Reading a nanobody interface through its mutations

The target is an SRPBCC domain-containing protein, or possibly one domain of it: MKELFKTDNHLEPILIVDYEINANCNSVYHAWTELEVFKKWFCPTGFSIVQAEMDLKVGGYFRIHMKSPEGEIYPTKGEYILLDKPNRLVYRDSWDDNRENNEPIITEIIFESLGNKTLMKVYSSFATEKQKENVLSLGITDGWKMFFENLNRVFKEQV

The starting binder is a nanobody (VHH) of 124 residues: QVQLVESVGGLVQPGDSLRLSCAASGPYVDTYGFAWFRQVPGKEREFVSHIGYSGSTYYADSVEGRFTISRDSAKRTVYLQMNTLAPEDTAAYYCAAAPPLRKYIDGEEAYVSWGQGTLVTVSS

Co-folded model of the target and the binder:
Amino acid sequence: MKELFKTDNHLEPILIVDYEINANCNSVYHAWTELEVFKKWFCPTGFSIVQAEMDLKVGGYFRIHMKSPEGEIYPTKGEYILLDKPNRLVYRDSWDDNRENNEPIITEIIFESLGNKTLMKVYSSFATEKQKENVLSLGITDGWKMFFENLNRVFKEQV
Amino acid sequence: QVQLVESVGGLVQPGDSLRLSCAASGPYVDTYGFAWFRQVPGKEREFVSHIGYSGSTYYADSVEGRFTISRDSAKRTVYLQMNTLAPEDTAAYYCAAAPPLRKYIDGEEAYVSWGQGTLVTVSS
């Protein structure tokens, strides 16, 4: 189950982040795939969303354009590769603009049931080791942690 | 909005240690990652170290094992402990701040705020 996108010894570099969410798998999958819920957590603390779209089908896209407190726009886009509710979600992560070096990151989420909770296993596959090193130095793991703390907060507020 | 102020650098001898600090202020600064860069006159600025929101650290190969980045969230201050300094460590050192991001954007362009820089000189 681990490393589903890893090509063996000629490998795309991969990063794995595990995180426990205080909700069942159907609820967690729903939070990734329903735009109005997705918008509540898929944004760093202090940022605002200035554009949000979701076409939930293989080959469809989500677009979440975020604005930092400094006013910078982060136009994120995900192309859905696999939608296997409630077990697995895969998308191609890239910038929603015409920048150079917009090499996508393949993001796979596996939702593993722990009864009333979910262990989310997040696999990020990079085109090059350089790309992986750059995003690590910019805190990709901390970014995921912040997003997933926000996700847990959404479920806490559903008392 | 985020503002960064480095401590005074210094003149030291080879093998000495020096600690730099960077005071950070502004909205949501507790959620930011921080880095140190350095620049020798006439050369491009180079990455030294990064510390993230959760305390994860990353170092350039040239300083790993000698330099340590840390942060004190209560004081909103980032530190760079530089041990076993050599003349090639002589540079202007800059602290930088980046909002939390989960993917690559571009090296220096990911950092939205920069300090004014502080000079560290290691005598030859």

Residues are numbered sequentially along each chain, not by an antibody scheme. The site includes a helical stretch of the target from about E133 to E149, loops around P44 and E70, and strand residues such as Y74, D93 and W95. At the start, the binder's CDR1 lies against target T45 and E70, CDR2 meets S137 and D142, and CDR3 reaches across to the strands.

All structures and outcomes here are computed, and none has been checked by experiment. Each trial mutates the parent, meaning the best design so far, and is compared with it.

1. Is complex formation favored or disfavored by T to R at position 31 together with A to S at position 110? It is predicted to be disfavored. In the parent, binder T31 rests on target T45 and M146, and binder A110 on target L138. The variant cannot be placed with confidence, so its contacts are unknown. A long charged side chain or an added hydroxyl might suit these largely nonpolar neighbors poorly, but either mutation could be responsible.

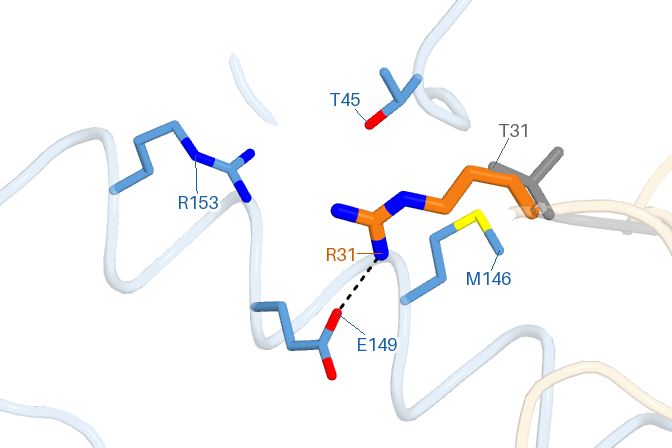
T to R at position 31 near target T45, M146, E149 and R153, with the old side chain gray, the new one orange and target residues blue. These views use one predicted model apiece and draw its polar contacts as dashes; the discussion ignores those that don't recur across predictions.

2. What is the verdict on G to H at position 55? It is predicted to be detrimental. Binder G55, in CDR2, only grazes target D142, and the histidine finds no lasting partner. The contacts do not explain the decline.

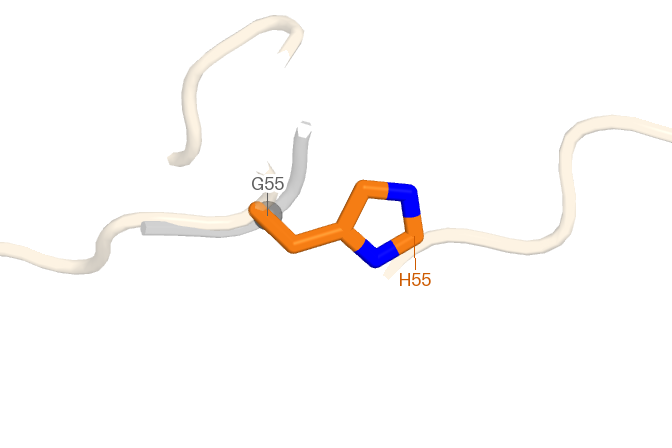
G to H at position 55, with no target residue close enough to draw.

3. Should we expect Y to H at position 58 to boost binding? No, a decline is predicted. Both rings lie against target S137, though histidine is smaller and more polar and may cover it less well. Farther away, binder R102 loses its salt bridge to target D93, so the cost need not be local.

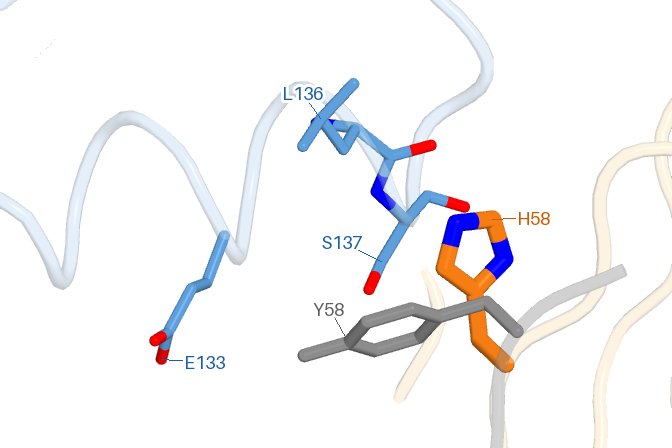
Y to H at position 58, beside target E133, L136 and S137.

4. Is it true, as a colleague suggests, that G to Y at position 55 with P to L at position 100 weakens binding? Yes, weaker binding is predicted. The tyrosine makes no consistent contact with the target. Binder P100 sits on target P44 and M146, whereas the leucine keeps M146 but trades P44 for D142, and the binder shifts its position. Losing the rigid proline may alter CDR3, but the two mutations cannot be separated.

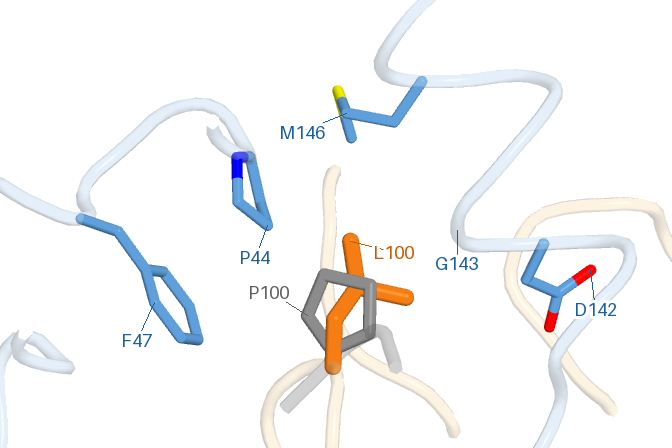
P to L at position 100, among target P44, F47, D142, G143 and M146.

5. Does Y to E at position 32 favor or disfavor the complex? The prediction strongly disfavors it. Binder Y32 both lies against target E70 and hydrogen-bonds to it. No reliable arrangement emerges for the variant, but a likely explanation is that glutamate removes a hydrogen-bond donor and sets one negative charge against another.

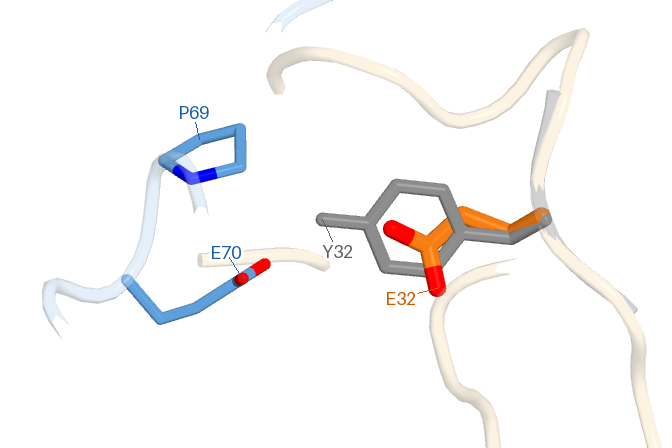
Y to E at position 32 near target P69 and E70, with the variant laid onto the parent's pose.

6. What is the verdict on R to N at position 102 plus K to D at position 103? The pair is predicted to be very detrimental. In the parent, binder R102 forms a salt bridge with target D93 and touches I140, while binder K103 lies on target W95. The variant's placement is uncertain. Two long, positive side chains become short, polar ones, one of them an acid that may end up near D93. Neither mutation can be blamed alone.

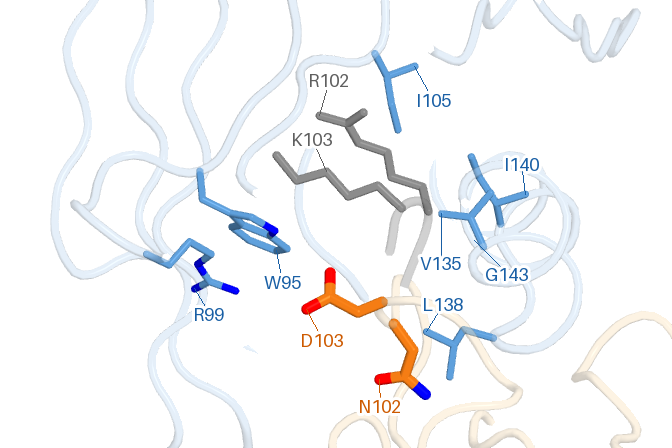
R to N at position 102 and K to D at position 103 near target W95, R99 and I140, with the variant laid onto the parent's pose.

7. Should we expect stronger binding from R to P at position 102? Yes, a boost is predicted, and this variant becomes the parent. The arginine's salt bridge to target D93 and its contact with I140 give way to proline packing against target G143, W144 and F147. Elsewhere, binder K103 reaches target T76 and binder D106 hydrogen-bonds to target N101, while binder V112 leaves target E70. A compact nonpolar ring seems to suit this aromatic patch well enough to outweigh the lost charge pair, and it may also stiffen CDR3.

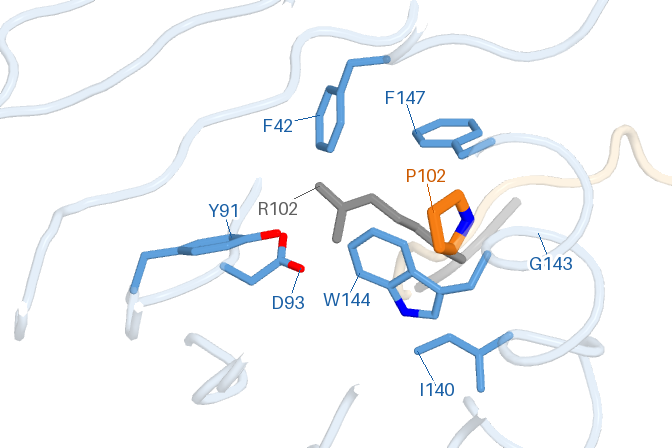
R to P at position 102, among target D93, I140, G143, W144 and F147.

8. Would a colleague be justified in expecting poorer binding from S to T at position 56? No, predicted binding is comparable, and the parent stays. Serine and threonine both only brush target D142, so the extra methyl group appears to have little to cover. Binder Y53 loses its packing against target E149 at no evident cost.

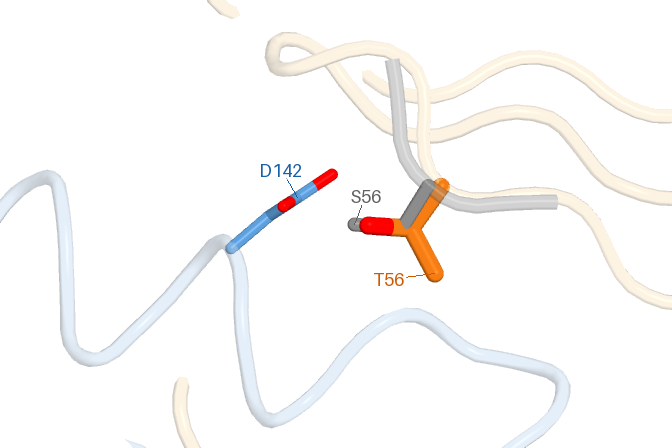
S to T at position 56, beside target D142.

9. Is complex formation favored or disfavored by G to L at position 55? Neither, according to the prediction. The leucine gives up glycine's faint contact with target D142 and gains no stable replacement, and binder S54 loses its backbone hydrogen bond to D142. Since leucine is tolerated here, bulk alone is a poor explanation for trial 2, although the parent has since changed.

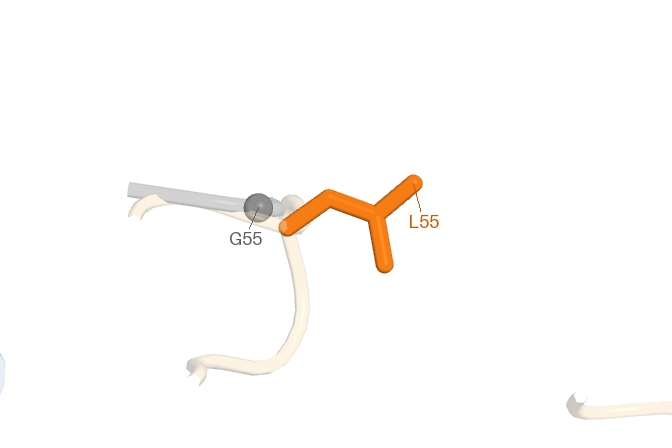
G to L at position 55, with no target residue near enough to show.

10. What is the verdict on Y to F at position 28 with G to L at position 107? The predicted effect is neutral. Phenylalanine covers target T45, G46 and P69 just as tyrosine does, which suggests the hydroxyl is dispensable. Binder L107 settles against target L138, which glycine hardly reaches, yet the pair brings no net gain and is not kept.

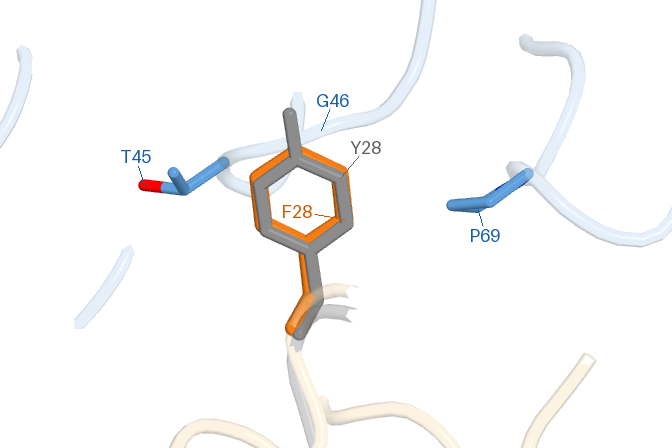
Y to F at position 28, against target T45, G46 and P69.

11. Should we expect Y to W at position 53 with D to P at position 106 to boost binding? Yes, a boost is predicted, and both mutations are carried forward. Binder W53 keeps tyrosine's backbone hydrogen bond to target D142 and its packing on D142, M146 and E149. It gives up a hydrogen bond to E149 but adds one to the backbone of D142 and spreads onto K145. Binder P106 still touches target N101, without aspartate's hydrogen bond, and the backbone of binder I105 now bonds to target N134. The broader indole plausibly covers the helix better, though the proline may share the credit.

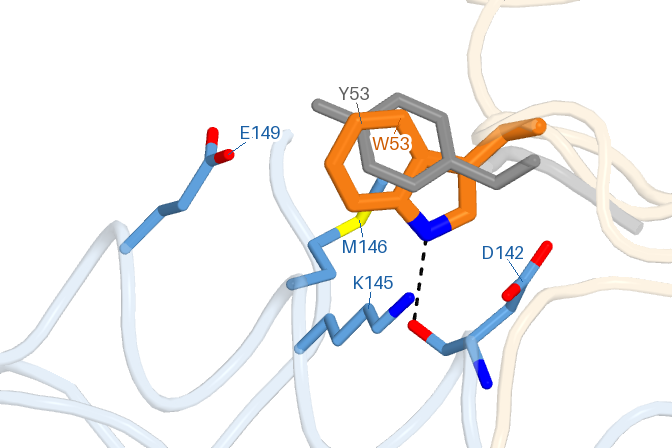
Y to W at position 53, along target D142, K145, M146 and E149.

12. Does K to M at position 103 weaken binding, as a colleague suspects? No, binding is predicted to be much the same, so lysine stays. In this parent, binder K103 packs against target T76 and W95, forms a salt bridge with D93 and hydrogen-bonds to the backbone of S94. Methionine drops those polar links but adds packing with target F42, M66 and F147. Binder H50 also loses its hydrogen bond to target S137. The nonpolar gains seem roughly to offset the polar losses.

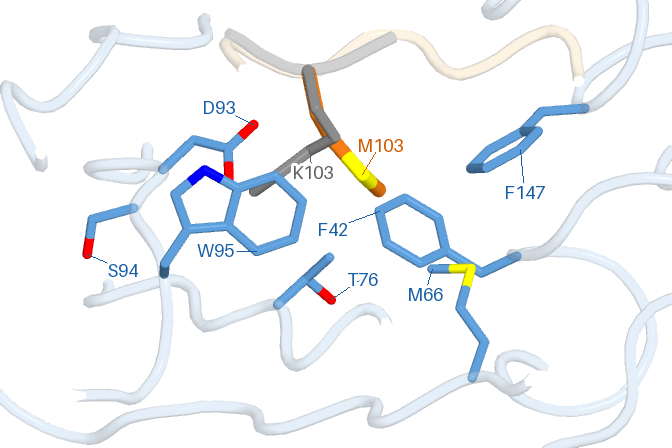
K to M at position 103, among target F42, M66, T76, D93, W95 and F147.

13. Does G to E at position 55 favor or disfavor the complex? Predicted formation is essentially unaffected. Like glycine, the glutamate only skims target D142. Like charges cost far more at position 32, apparently, than at this fringe of the interface, where the side chain can probably stay in solvent.

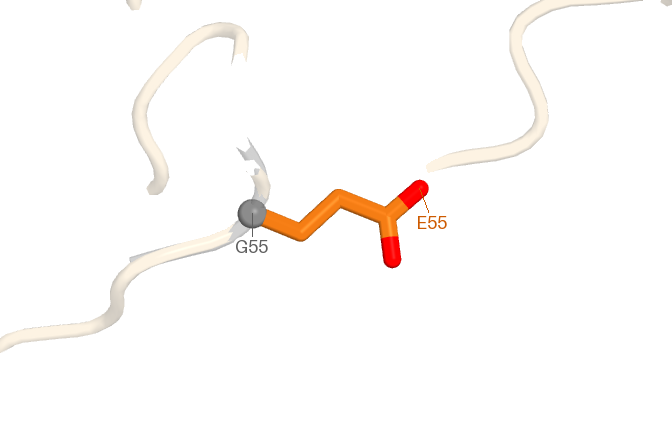
G to E at position 55, with no target residue within drawing range.

14. What is the verdict on P to V at position 100 with Y to F at position 104? It is neutral in the prediction, and neither is kept. Valine, like leucine in trial 4, holds target M146 and exchanges P44 for D142, so that exchange need not bring a net loss. Binder F104 keeps the backbone hydrogen bond to target W95 and the packing on N134 and V135, but lets go of N101 and Q131. Elsewhere, the binder gains contacts with target T45 and E70 and loses some with S137, which may even out.

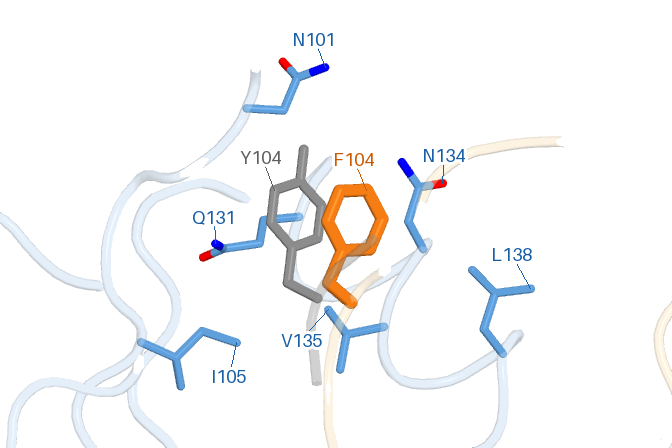
Y to F at position 104, near target N101, Q131, N134, V135 and L138.

15. Should we expect a boost from Y to L at position 104 with I to P at position 105? Yes, stronger binding is predicted, and the variant becomes the parent. Binder Y104 lies against target N101, Q131, N134 and V135, whereas leucine moves to the more hydrophobic Y74 and L138. Binder P105 keeps isoleucine's contact with target W95. Backbone hydrogen bonds from position 104 to W95 and from 105 to N134 disappear, but binder L101 gains packing on target F47 and F147. CDR3 appears to reseat with a better nonpolar fit, an effect that can only be credited to the pair.

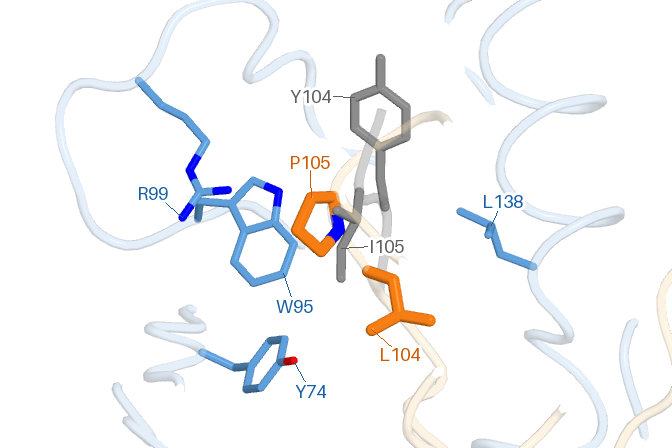
Y to L at position 104 and I to P at position 105 near target Y74, W95, R99 and L138, with the old binder laid onto the new pose.

16. Is it true, as a colleague thinks, that W to P at position 53 with L to Q at position 101 binds more poorly than the parent? Yes, predicted binding is far weaker. Binder P53 retains only packing on target D142, losing tryptophan's hydrogen bonds and its cover of K145, M146 and E149. Binder L101 nestles among target P44, F47, M66, Y74 and F147, of which glutamine keeps just Y74. Proline has no backbone NH to donate, and a polar amide is a poor match for a greasy pocket, so both probably contribute, in unknown shares.

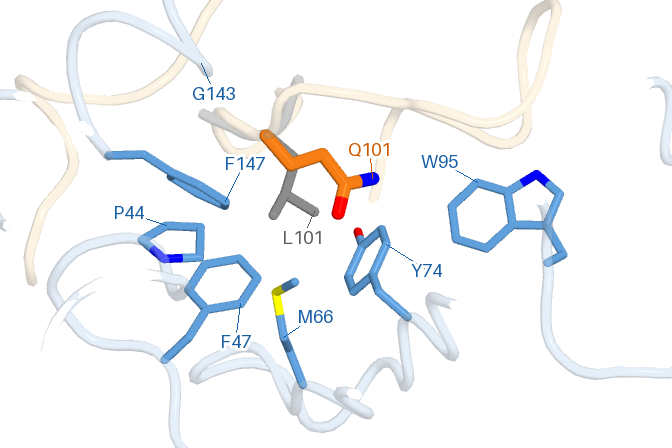
L to Q at position 101, among target P44, F47, M66, Y74 and F147.

17. Is complex formation favored or disfavored by Y to H at position 32? Neither is predicted, and tyrosine stays. Histidine loses the packing against target E70 but preserves the hydrogen bond, while binder K103 gains one to the backbone of target D93. Read alongside trial 5, this suggests that being a compatible partner for E70 matters more than ring size.

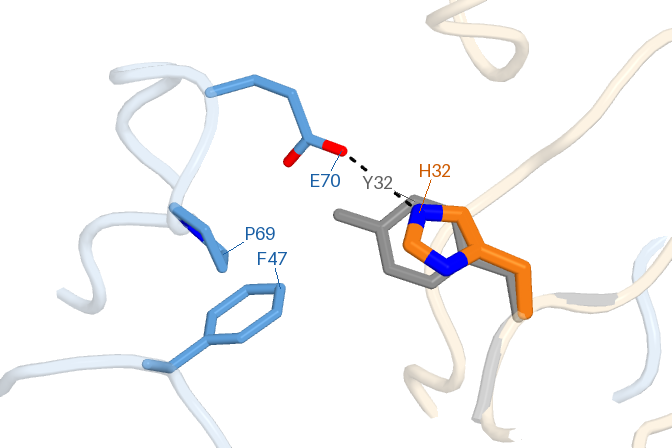
Y to H at position 32, near target F47, P69 and E70.

18. What is the verdict on S to G at position 54 with K to M at position 103? The pair is predicted to be detrimental and is dropped. Glycine keeps the backbone hydrogen bond to target D142 but lacks serine's hydroxyl. Binder W53 also loses its hydrogen bonds to D142, although binder S56 gains a backbone one. Methionine touches target D93 and W95 in place of lysine's S94 and W95, without reaching the nonpolar cluster it finds in trial 12. Its neutral showing there casts suspicion on the glycine, but the parent differs, so this remains an inference.

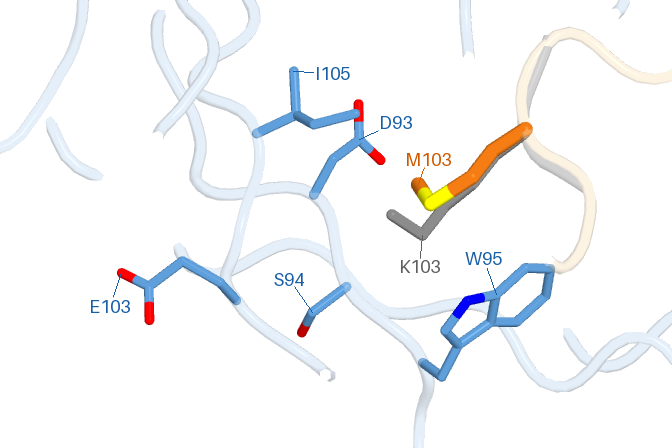
K to M at position 103, near target D93, S94 and W95.

The best design overall comes from trial 15. It carries Y to W at position 53, R to P at 102, Y to L at 104, I to P at 105 and D to P at 106. It is predicted to bind far better than the starting design, with a confidently modelled interface.

Its sequence is: QVQLVESVGGLVQPGDSLRLSCAASGPYVDTYGFAWFRQVPGKEREFVSHIGWSGSTYYADSVEGRFTISRDSAKRTVYLQMNTLAPEDTAAYYCAAAPPLPKLPPGEEAYVSWGQGTLVTVSS

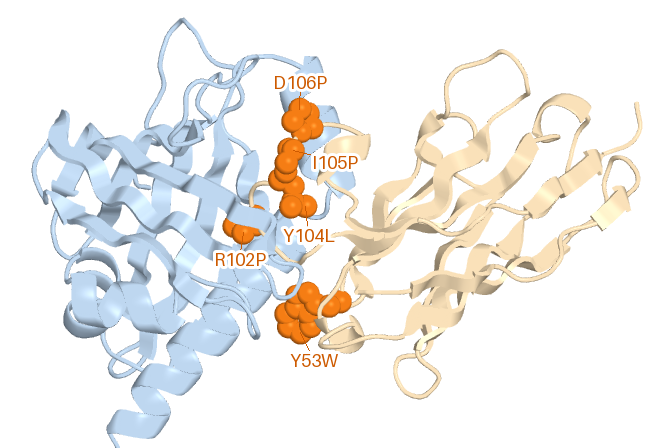
The whole final complex, with the target pale blue, the binder pale orange and the side chains that differ from the start as orange spheres.

For this target, the predictions favor a CDR3 with compact, nonpolar side chains. Binder L101 fills the pocket lined by target F47, M66, Y74 and F147, P102 sits against G143, W144 and F147, and L104 and P105 cover Y74, L138 and W95. The clearest single lesson is at position 102, where proline outperforms a salt-bridging arginine. Position 103 needs a long side chain to lie along target W95, it seems, with lysine or, in one parent, methionine serving.

In CDR2, the predictions favor a broad aromatic at position 53 over the target helix, a serine at 54 to hydrogen-bond with target D142, and tyrosine over histidine at 58. In CDR1, an aromatic ring at 28 covers the target loops, and position 32 is best kept a hydrogen-bond donor for target E70. Mutations at 55 and 56 bring no predicted gain.

The predictions argue most directly against an acid at position 32. On the evidence of paired mutations, they also warn against short polar or acidic residues at 102 and 103, glutamine at 101, proline at 53, glycine at 54, and arginine at 31 combined with serine at 110.